The target is a LytTR family transcriptional regulator from Eubacteriales, and the sequence used here may be just one domain of it.

Target sequence: MTKRSIWYIMMPGTEVKGGETMKIKLESAQLPENEIIIRGDVTSDEVVSVLHLLRKKTSGKILLYKEEEQYIVDANEIVFAEVYGSRLLAYTKSDVYEAKGKLYELKEQLCGYAFVQVNKSTIVNIDCVKSIQAEFSGNYRIKLKERKEGLTLSRKYFKDFKDRI

The starting design, an 88-residue minibinder: NPPPSLDFKGKSLAEQLDAQIYVLEAYRKFMKKIKKKAKKAKKKGEEPDYEKYTEKTKDYIEKNYGGDPEGQKLFMKNYMLWLKRELQ

Modelled complex:
Amino acid sequence: MTKRSIWYIMMPGTEVKGGETMKIKLESAQLPENEIIIRGDVTSDEVVSVLHLLRKKTSGKILLYKEEEQYIVDANEIVFAEVYGSRLLAYTKSDVYEAKGKLYELKEQLCGYAFVQVNKSTIVNIDCVKSIQAEFSGNYRIKLKERKEGLTLSRKYFKDFKDRI
Amino acid sequence: NPPPSLDFKGKSLAEQLDAQIYVLEAYRKFMKKIKKKAKKAKKKGEEPDYEKYTEKTKDYIEKNYGGDPEGQKLFMKNYMLWLKRELQ
């Protein structure tokens, strides 16, 4: 951040025009709980982007199962989930867990996160996708940042996947 | 389905963010339609029917946030600020 940028933000009576300029002000107070207050055009791209960023960082807990034990796992740690036989499996960077219920129910539980369905049996966290590559079949191969498994993005789900990027 | 309430007493930060994002995105989609109608009228050389847009916006807000006075106030103020700029 340059000194020129700080001066522009700090000028009294001058508003910064442009899509990525917001002021951050911290104020100490004795409150029953901490507050976040956003002022301005609340429908602007800047404000909506901040809300989405905060949502992504907010921990949601998912109850998962491994070897007859129950684990409380942060939703942000799930890379993808897929139906395998009669089981619903949820994959983190280093572990595999079983989820109870149907794929659509897990997807609803994750609706505040960056998950998208990529075929009839698989949902993936878009933030964990490294690349996609077209295949001869008309489907796409998804490569993940932190797992070696490739996932199939089928033609039927391509529009939904593209809309979430 | 009715939008989630903006009364967040007892709700987690994640629940509050889900509700706020949902209602904000729905309102943005509605306002995009209003703004598009205004632009289309201006391209035809016509005066945009701001009185009609205001009634549509009041109806939208009452229908979608009727049990949520804070949501109504938030979005009505947002609309009125846009209208003020349009009439300048």

The site centres on a target helix carrying D45, V48, L51, H52, L54, R55 and T58, with V42 and T43 in the loop before it. The binder lays its first helix along this surface, while its third helix meets the loop.

All structures and outcomes here are computed: plausible predictions, but untested by experiment. Each step alters the working design, the best binder so far, and is compared with it.

## Step 1: Position 21

Problem: Binder I21 sits against target L51, H52 and R55. What does I21→F do?

Solution: Predicted affinity decreases, and the binder can no longer be placed reliably. A rigid aromatic ring probably fits this spot less well than compact, branched isoleucine. I21 stays.

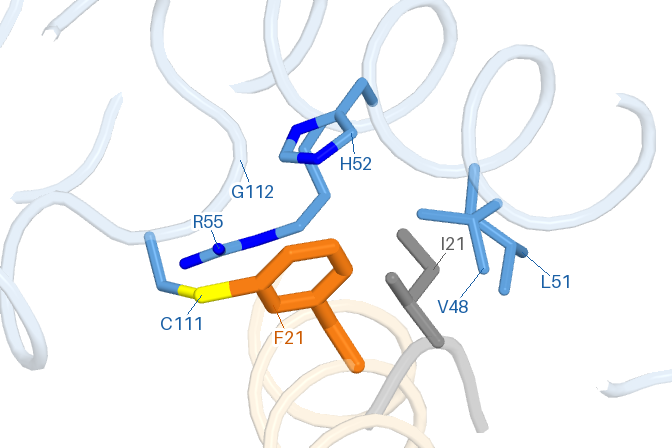
I21→F, with the old side chain in gray, the new one in orange, and target residues including L51, H52 and R55 in blue. In every panel, a dashed line is a polar contact in that particular model; the text counts only contacts that most of the models share.

## Step 2: Position 25

Problem: Binder E25 hydrogen-bonds to target H52. What happens with E25→D, the same charge on a shorter side chain?

Solution: Computed binding is about the same. Aspartate makes no lasting contact with the target, which suggests the hydrogen bond is worth little. The working design keeps E25.

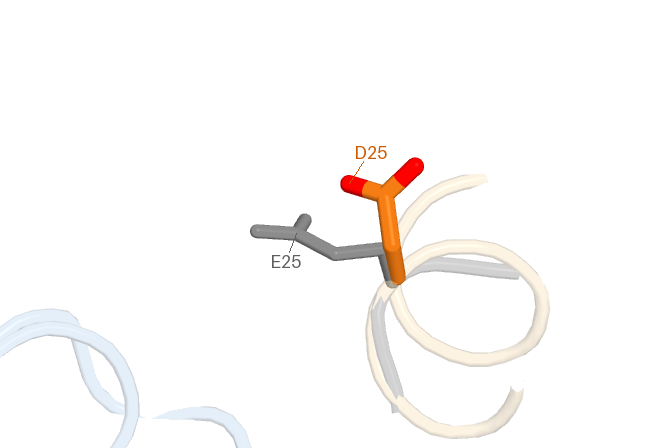
E25→D, with no target residue near enough to draw.

## Step 3: Position 27

Problem: Binder Y27 rests on target T43. How does Y27→S fare?

Solution: The modelled interaction gets weaker, and the binding pose becomes uncertain. Serine is probably too small to cover T43 as the ring does, so Y27 remains.

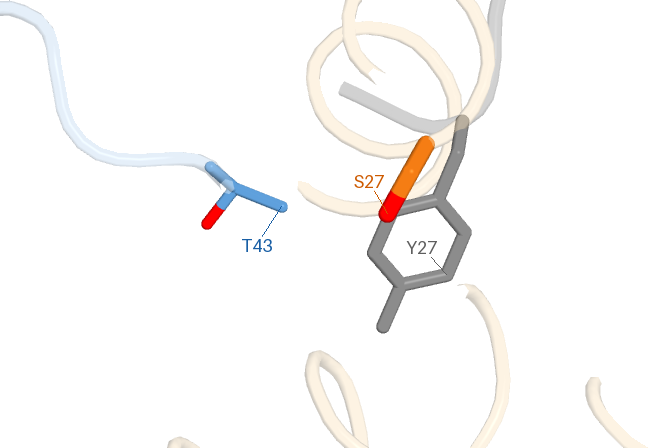
Y27→S beside target T43.

## Step 4: Positions 14 and 78

Problem: Binder A14 grazes target R55 and T58, while binder N78 hydrogen-bonds to target D41 and T43. What comes of A14→G + N78→A?

Solution: Predicted affinity increases, and both changes enter the working design. The G14 backbone hydrogen-bonds to target R55, while A78 only brushes T43.

Contacts also move along the first helix. Binder L17, I21 and Y22 gain target L51, G112 and C111, respectively; I21 loses target R55, and binder L24 eases away from target V42 and V48. Smaller side chains may let the binder settle differently, though neither change can be credited alone.

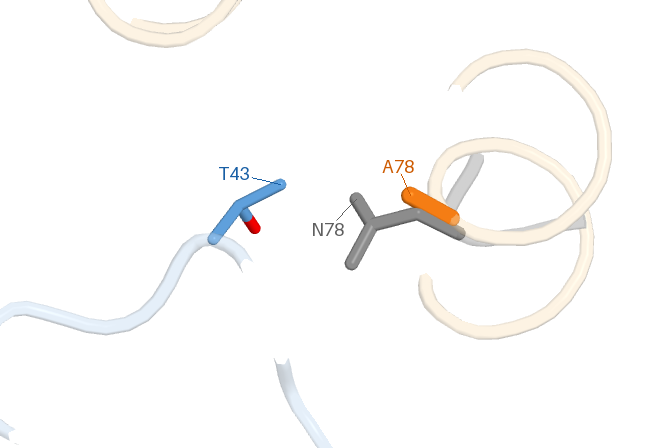
N78→A beside target T43.

## Step 5: Positions 13, 17 and 85

Problem: Binder L13 touches target T58, binder L17 lies against target L51, L54 and R55, and binder R85 forms a salt bridge with target D41. What about L13→E + L17→F + R85→E?

Solution: Computed binding goes down sharply, leaving no dependable pose. Each change is a suspect: E13 puts charge at a packing contact, F17 adds bulk, and E85 may repel target D41. None is kept.

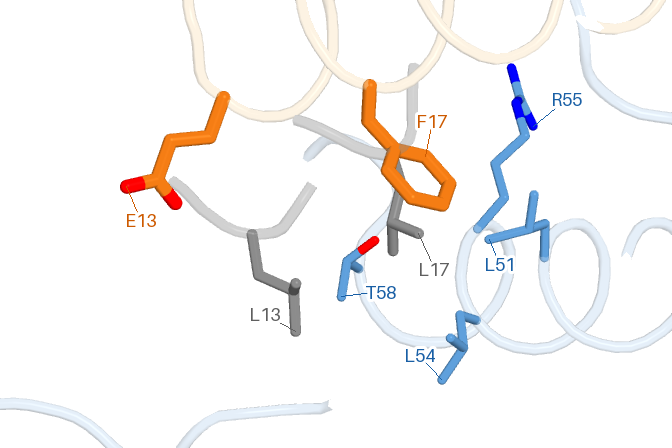
L13→E + L17→F with target L51, L54, R55 and T58.

## Step 6: Position 13

Problem: Binder L13 leans on target T58. What is the effect of L13→N, similar in size but polar?

Solution: The modelled interaction gets much weaker, and no clear pose emerges. Leucine likely provides nonpolar contact with the threonine that an amide, which is costly to pull out of water, cannot replace. L13 stays.

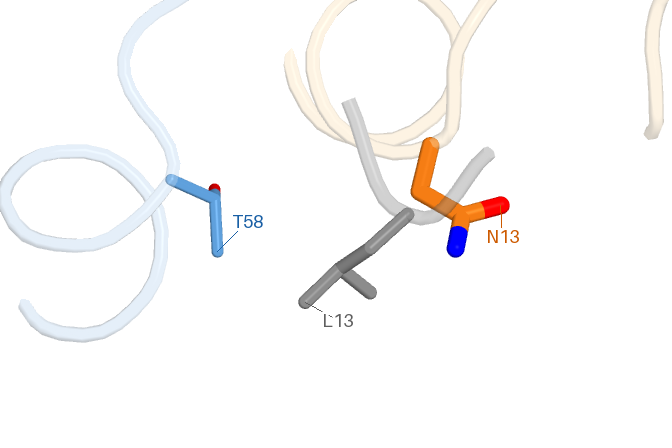
L13→N beside target T58.

## Step 7: Position 21 again

Problem: Binder I21 now nestles among target L51, H52 and G112. How does I21→Y compare?

Solution: Predicted affinity decreases greatly, with the binder's placement in doubt. Together with the phenylalanine result, this suggests there is too little room for an aromatic ring. The change is dropped.

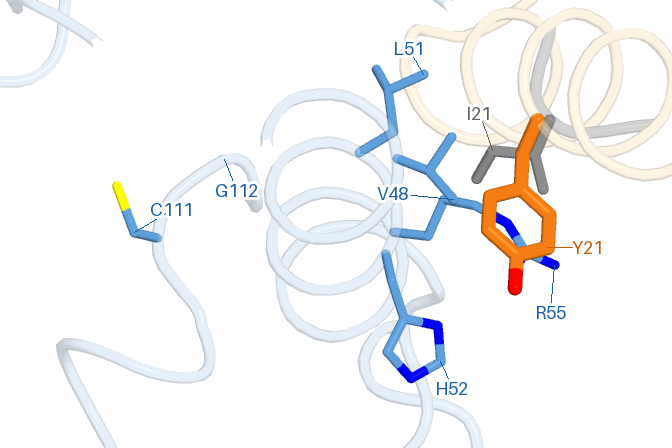
I21→Y among target residues including L51, H52 and G112.

## Step 8: Positions 14, 52 and 84

Problem: Binder G14 hydrogen-bonds through its backbone to target R55, while binder K52 and K84 have no stable target contacts. What follows from G14→A + K52→G + K84→Q?

Solution: Computed binding goes down, so the set is discarded. The pose shifts: A14 makes a backbone hydrogen bond with target G112, and binder I21 and Y22 lose target G112 and C111. Binder K32 also loses a salt bridge to target D163. The added methyl may displace the helix, or glycine may loosen the second helix, but the effects cannot be separated.

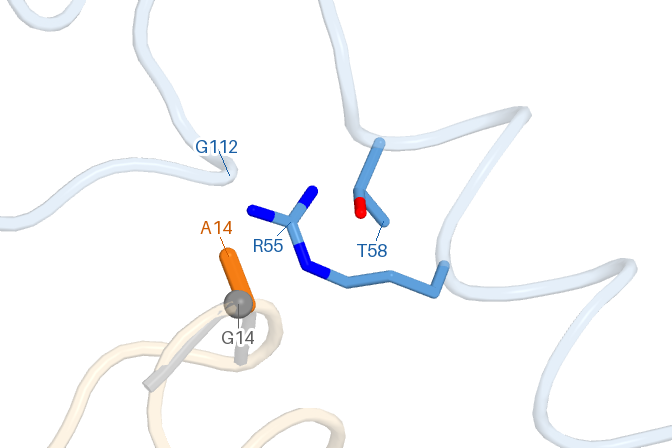
G14→A with target R55, T58 and G112.

## Step 9: Position 25 again

Problem: Binder E25 still hydrogen-bonds to target H52. What does the nonpolar replacement E25→L do?

Solution: The modelled interaction gets stronger, and L25 is carried forward. It lightly touches target V48 and C111. Binder L24 regains target V42, while binder R28 loses target V48 and binder K32 loses its bridge to target D163. Leucine may suit these largely nonpolar neighbours better than either acid, though such faint contacts only partly explain the gain.

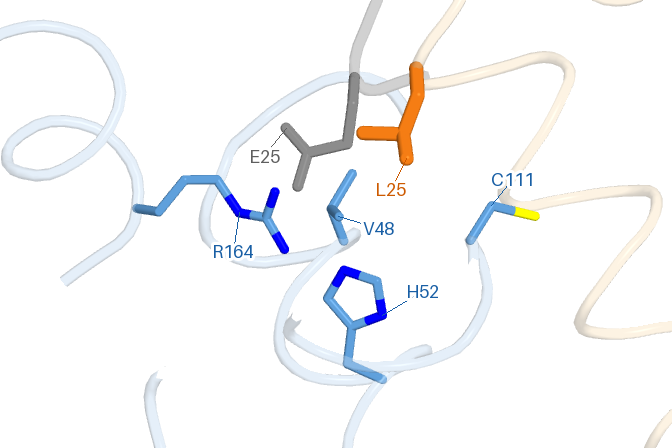
E25→L with target V48, H52, C111 and R164.

## Step 10: Positions 24, 78 and 85

Problem: Binder L24 contacts target V42, T43 and V48. Binder A78 and R85 just reach target T43 and D41, respectively. How does L24→A + A78→P + R85→Q turn out?

Solution: Predicted affinity decreases. A24 retains only target T43, P78 skims target D41, and Q85 has no steady partner. Lost nonpolar packing could be responsible, as could proline's tendency to disrupt a helix. The working design is unchanged.

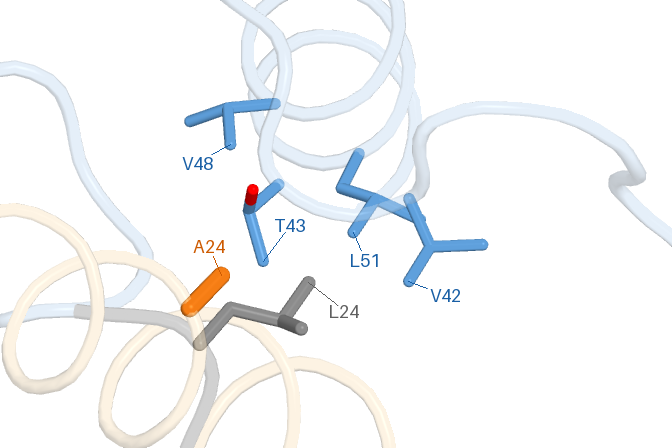
L24→A with target V42, T43, V48 and L51.

## Step 11: Position 17

Problem: Binder L17 fits against target L51, L54 and R55. What happens with L17→M?

Solution: Computed binding goes down. Methionine keeps target L54 and R55 but trades L51 for T58. Branched leucine probably fills the space beside L51 better than a slender, flexible chain, and it stays.

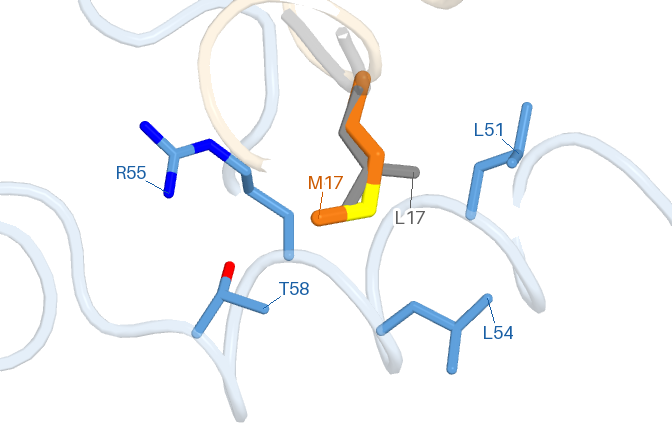
L17→M with target L51, L54, R55 and T58.

## Step 12: Positions 21 and 22

Problem: Binder I21 meets target L51, H52 and G112, and its neighbour Y22 lies on target E108 and C111. What does I21→M + Y22→N bring?

Solution: The modelled interaction gets far weaker, and there is no trustworthy pose to inspect. Losing both a branched side chain and a ring may undo the packing here, but either change could dominate. Neither is adopted.

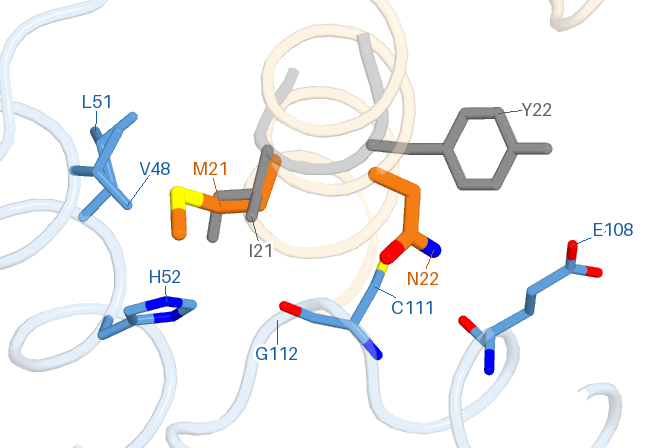
I21→M + Y22→N with target residues including L51, H52, E108 and C111.

## Step 13: Position 74

Problem: Binder L74 makes only glancing contact with target V42. What is the result of L74→K?

Solution: Predicted affinity decreases steeply, so L74 remains. Lysine finds no stable target contact, binder L17 loses target L51, and binder K32 loses a salt bridge to target D160. The local contacts do not explain so large a drop. Perhaps a charge here disturbs the packing between the binder's own helices.

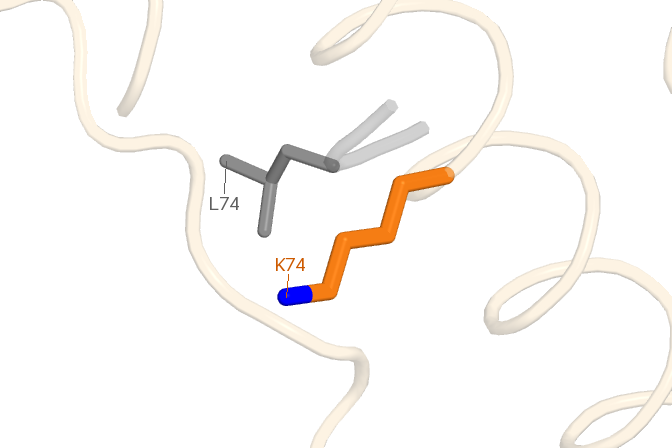
L74→K, with no target residue within drawing range.

## Step 14: Positions 23, 24 and 78

Problem: Binder V23 has no steady target contact, binder L24 touches target V42, T43 and V48, and binder A78 grazes T43. How does V23→L + L24→I + A78→F fare?

Solution: Computed binding goes up, and all three changes join the working design. F78 presses against target V42 and T43, I24 keeps only T43, and L23 stays off the interface. The ring plausibly takes over coverage of the loop, although its contribution is not isolated.

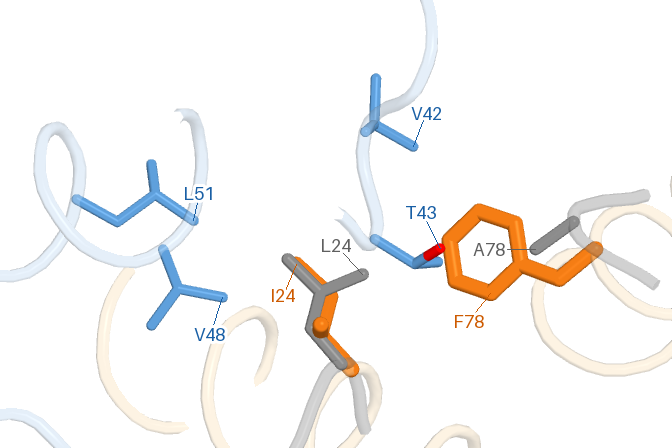
L24→I + A78→F with target V42, T43, V48 and L51.

## Step 15: Position 22

Problem: Binder Y22 rests against target E108 and C111. What does Y22→R do?

Solution: The modelled interaction gets weaker. Yet arginine keeps both neighbours, adding a salt bridge to E108 and a hydrogen bond to its backbone, so the contacts do not account for the loss. The cost of dehydrating and immobilising arginine may outweigh its new bonds. Y22 stays.

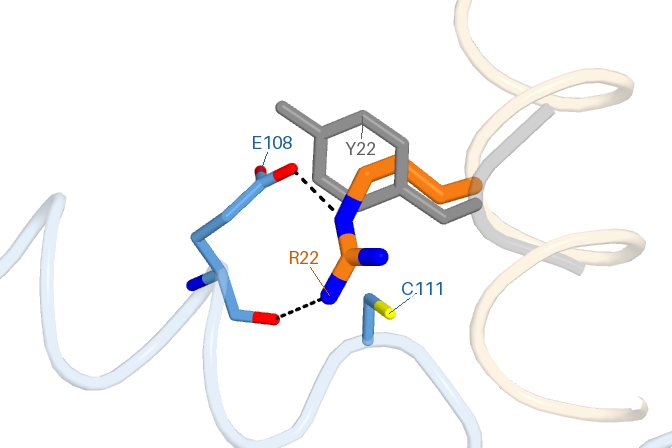
Y22→R with target E108 and C111.

## Step 16: Position 57

Problem: Binder T57, in the second helix, has no lasting contact with the target. What comes of T57→V?

Solution: Predicted affinity is essentially unchanged. Valine makes no steady target contact either, and its similar shape probably disturbs little. The working design retains T57.

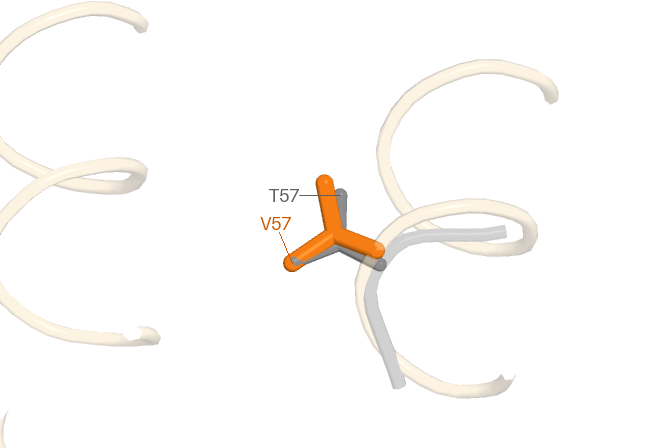
T57→V, with no target residue close enough to show.

## What this target wants

The best design is the one from step 14, with far stronger predicted binding than the start. It carries A14→G + V23→L + L24→I + E25→L + N78→F.

Final sequence: NPPPSLDFKGKSLGEQLDAQIYLILAYRKFMKKIKKKAKKAKKKGEEPDYEKYTEKTKDYIEKNYGGDPEGQKLFMKFYMLWLKRELQ

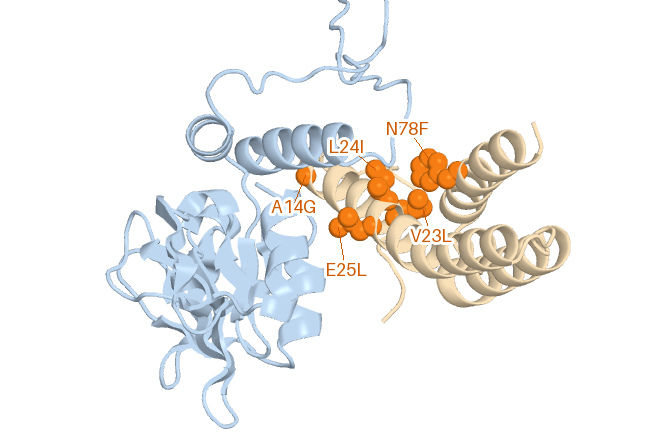
The final complex, with the target in pale blue, the binder in pale orange, and side chains that differ from the start as orange spheres.

The predictions favor a closely fitted aliphatic ridge on the binder's first helix: L13 against target T58, L17 against target L51, L54 and R55, and I21 against target L51, H52 and G112. Beside it, they prefer tyrosine at 22, over target E108 and C111, and leucine rather than an acid at 25. Glycine at 14 accompanies better predicted binding, though it is never tested alone.

At the target's V42 and T43 loop, the favored design supplies nonpolar and aromatic cover from I24, Y27 and F78, with L74 nearby. Salt bridges from binder D18 to target R55 and from binder R28 to target D45 appear in both the starting and final designs, but their worth is untested.

The predictions argue against aromatic rings at binder position 21, methionine at 17, polar or charged replacements for the leucines at 13 and 74, and giving up the tyrosines at 22 and 27. On this surface, they generally favor well-fitted packing over additional polar bonds.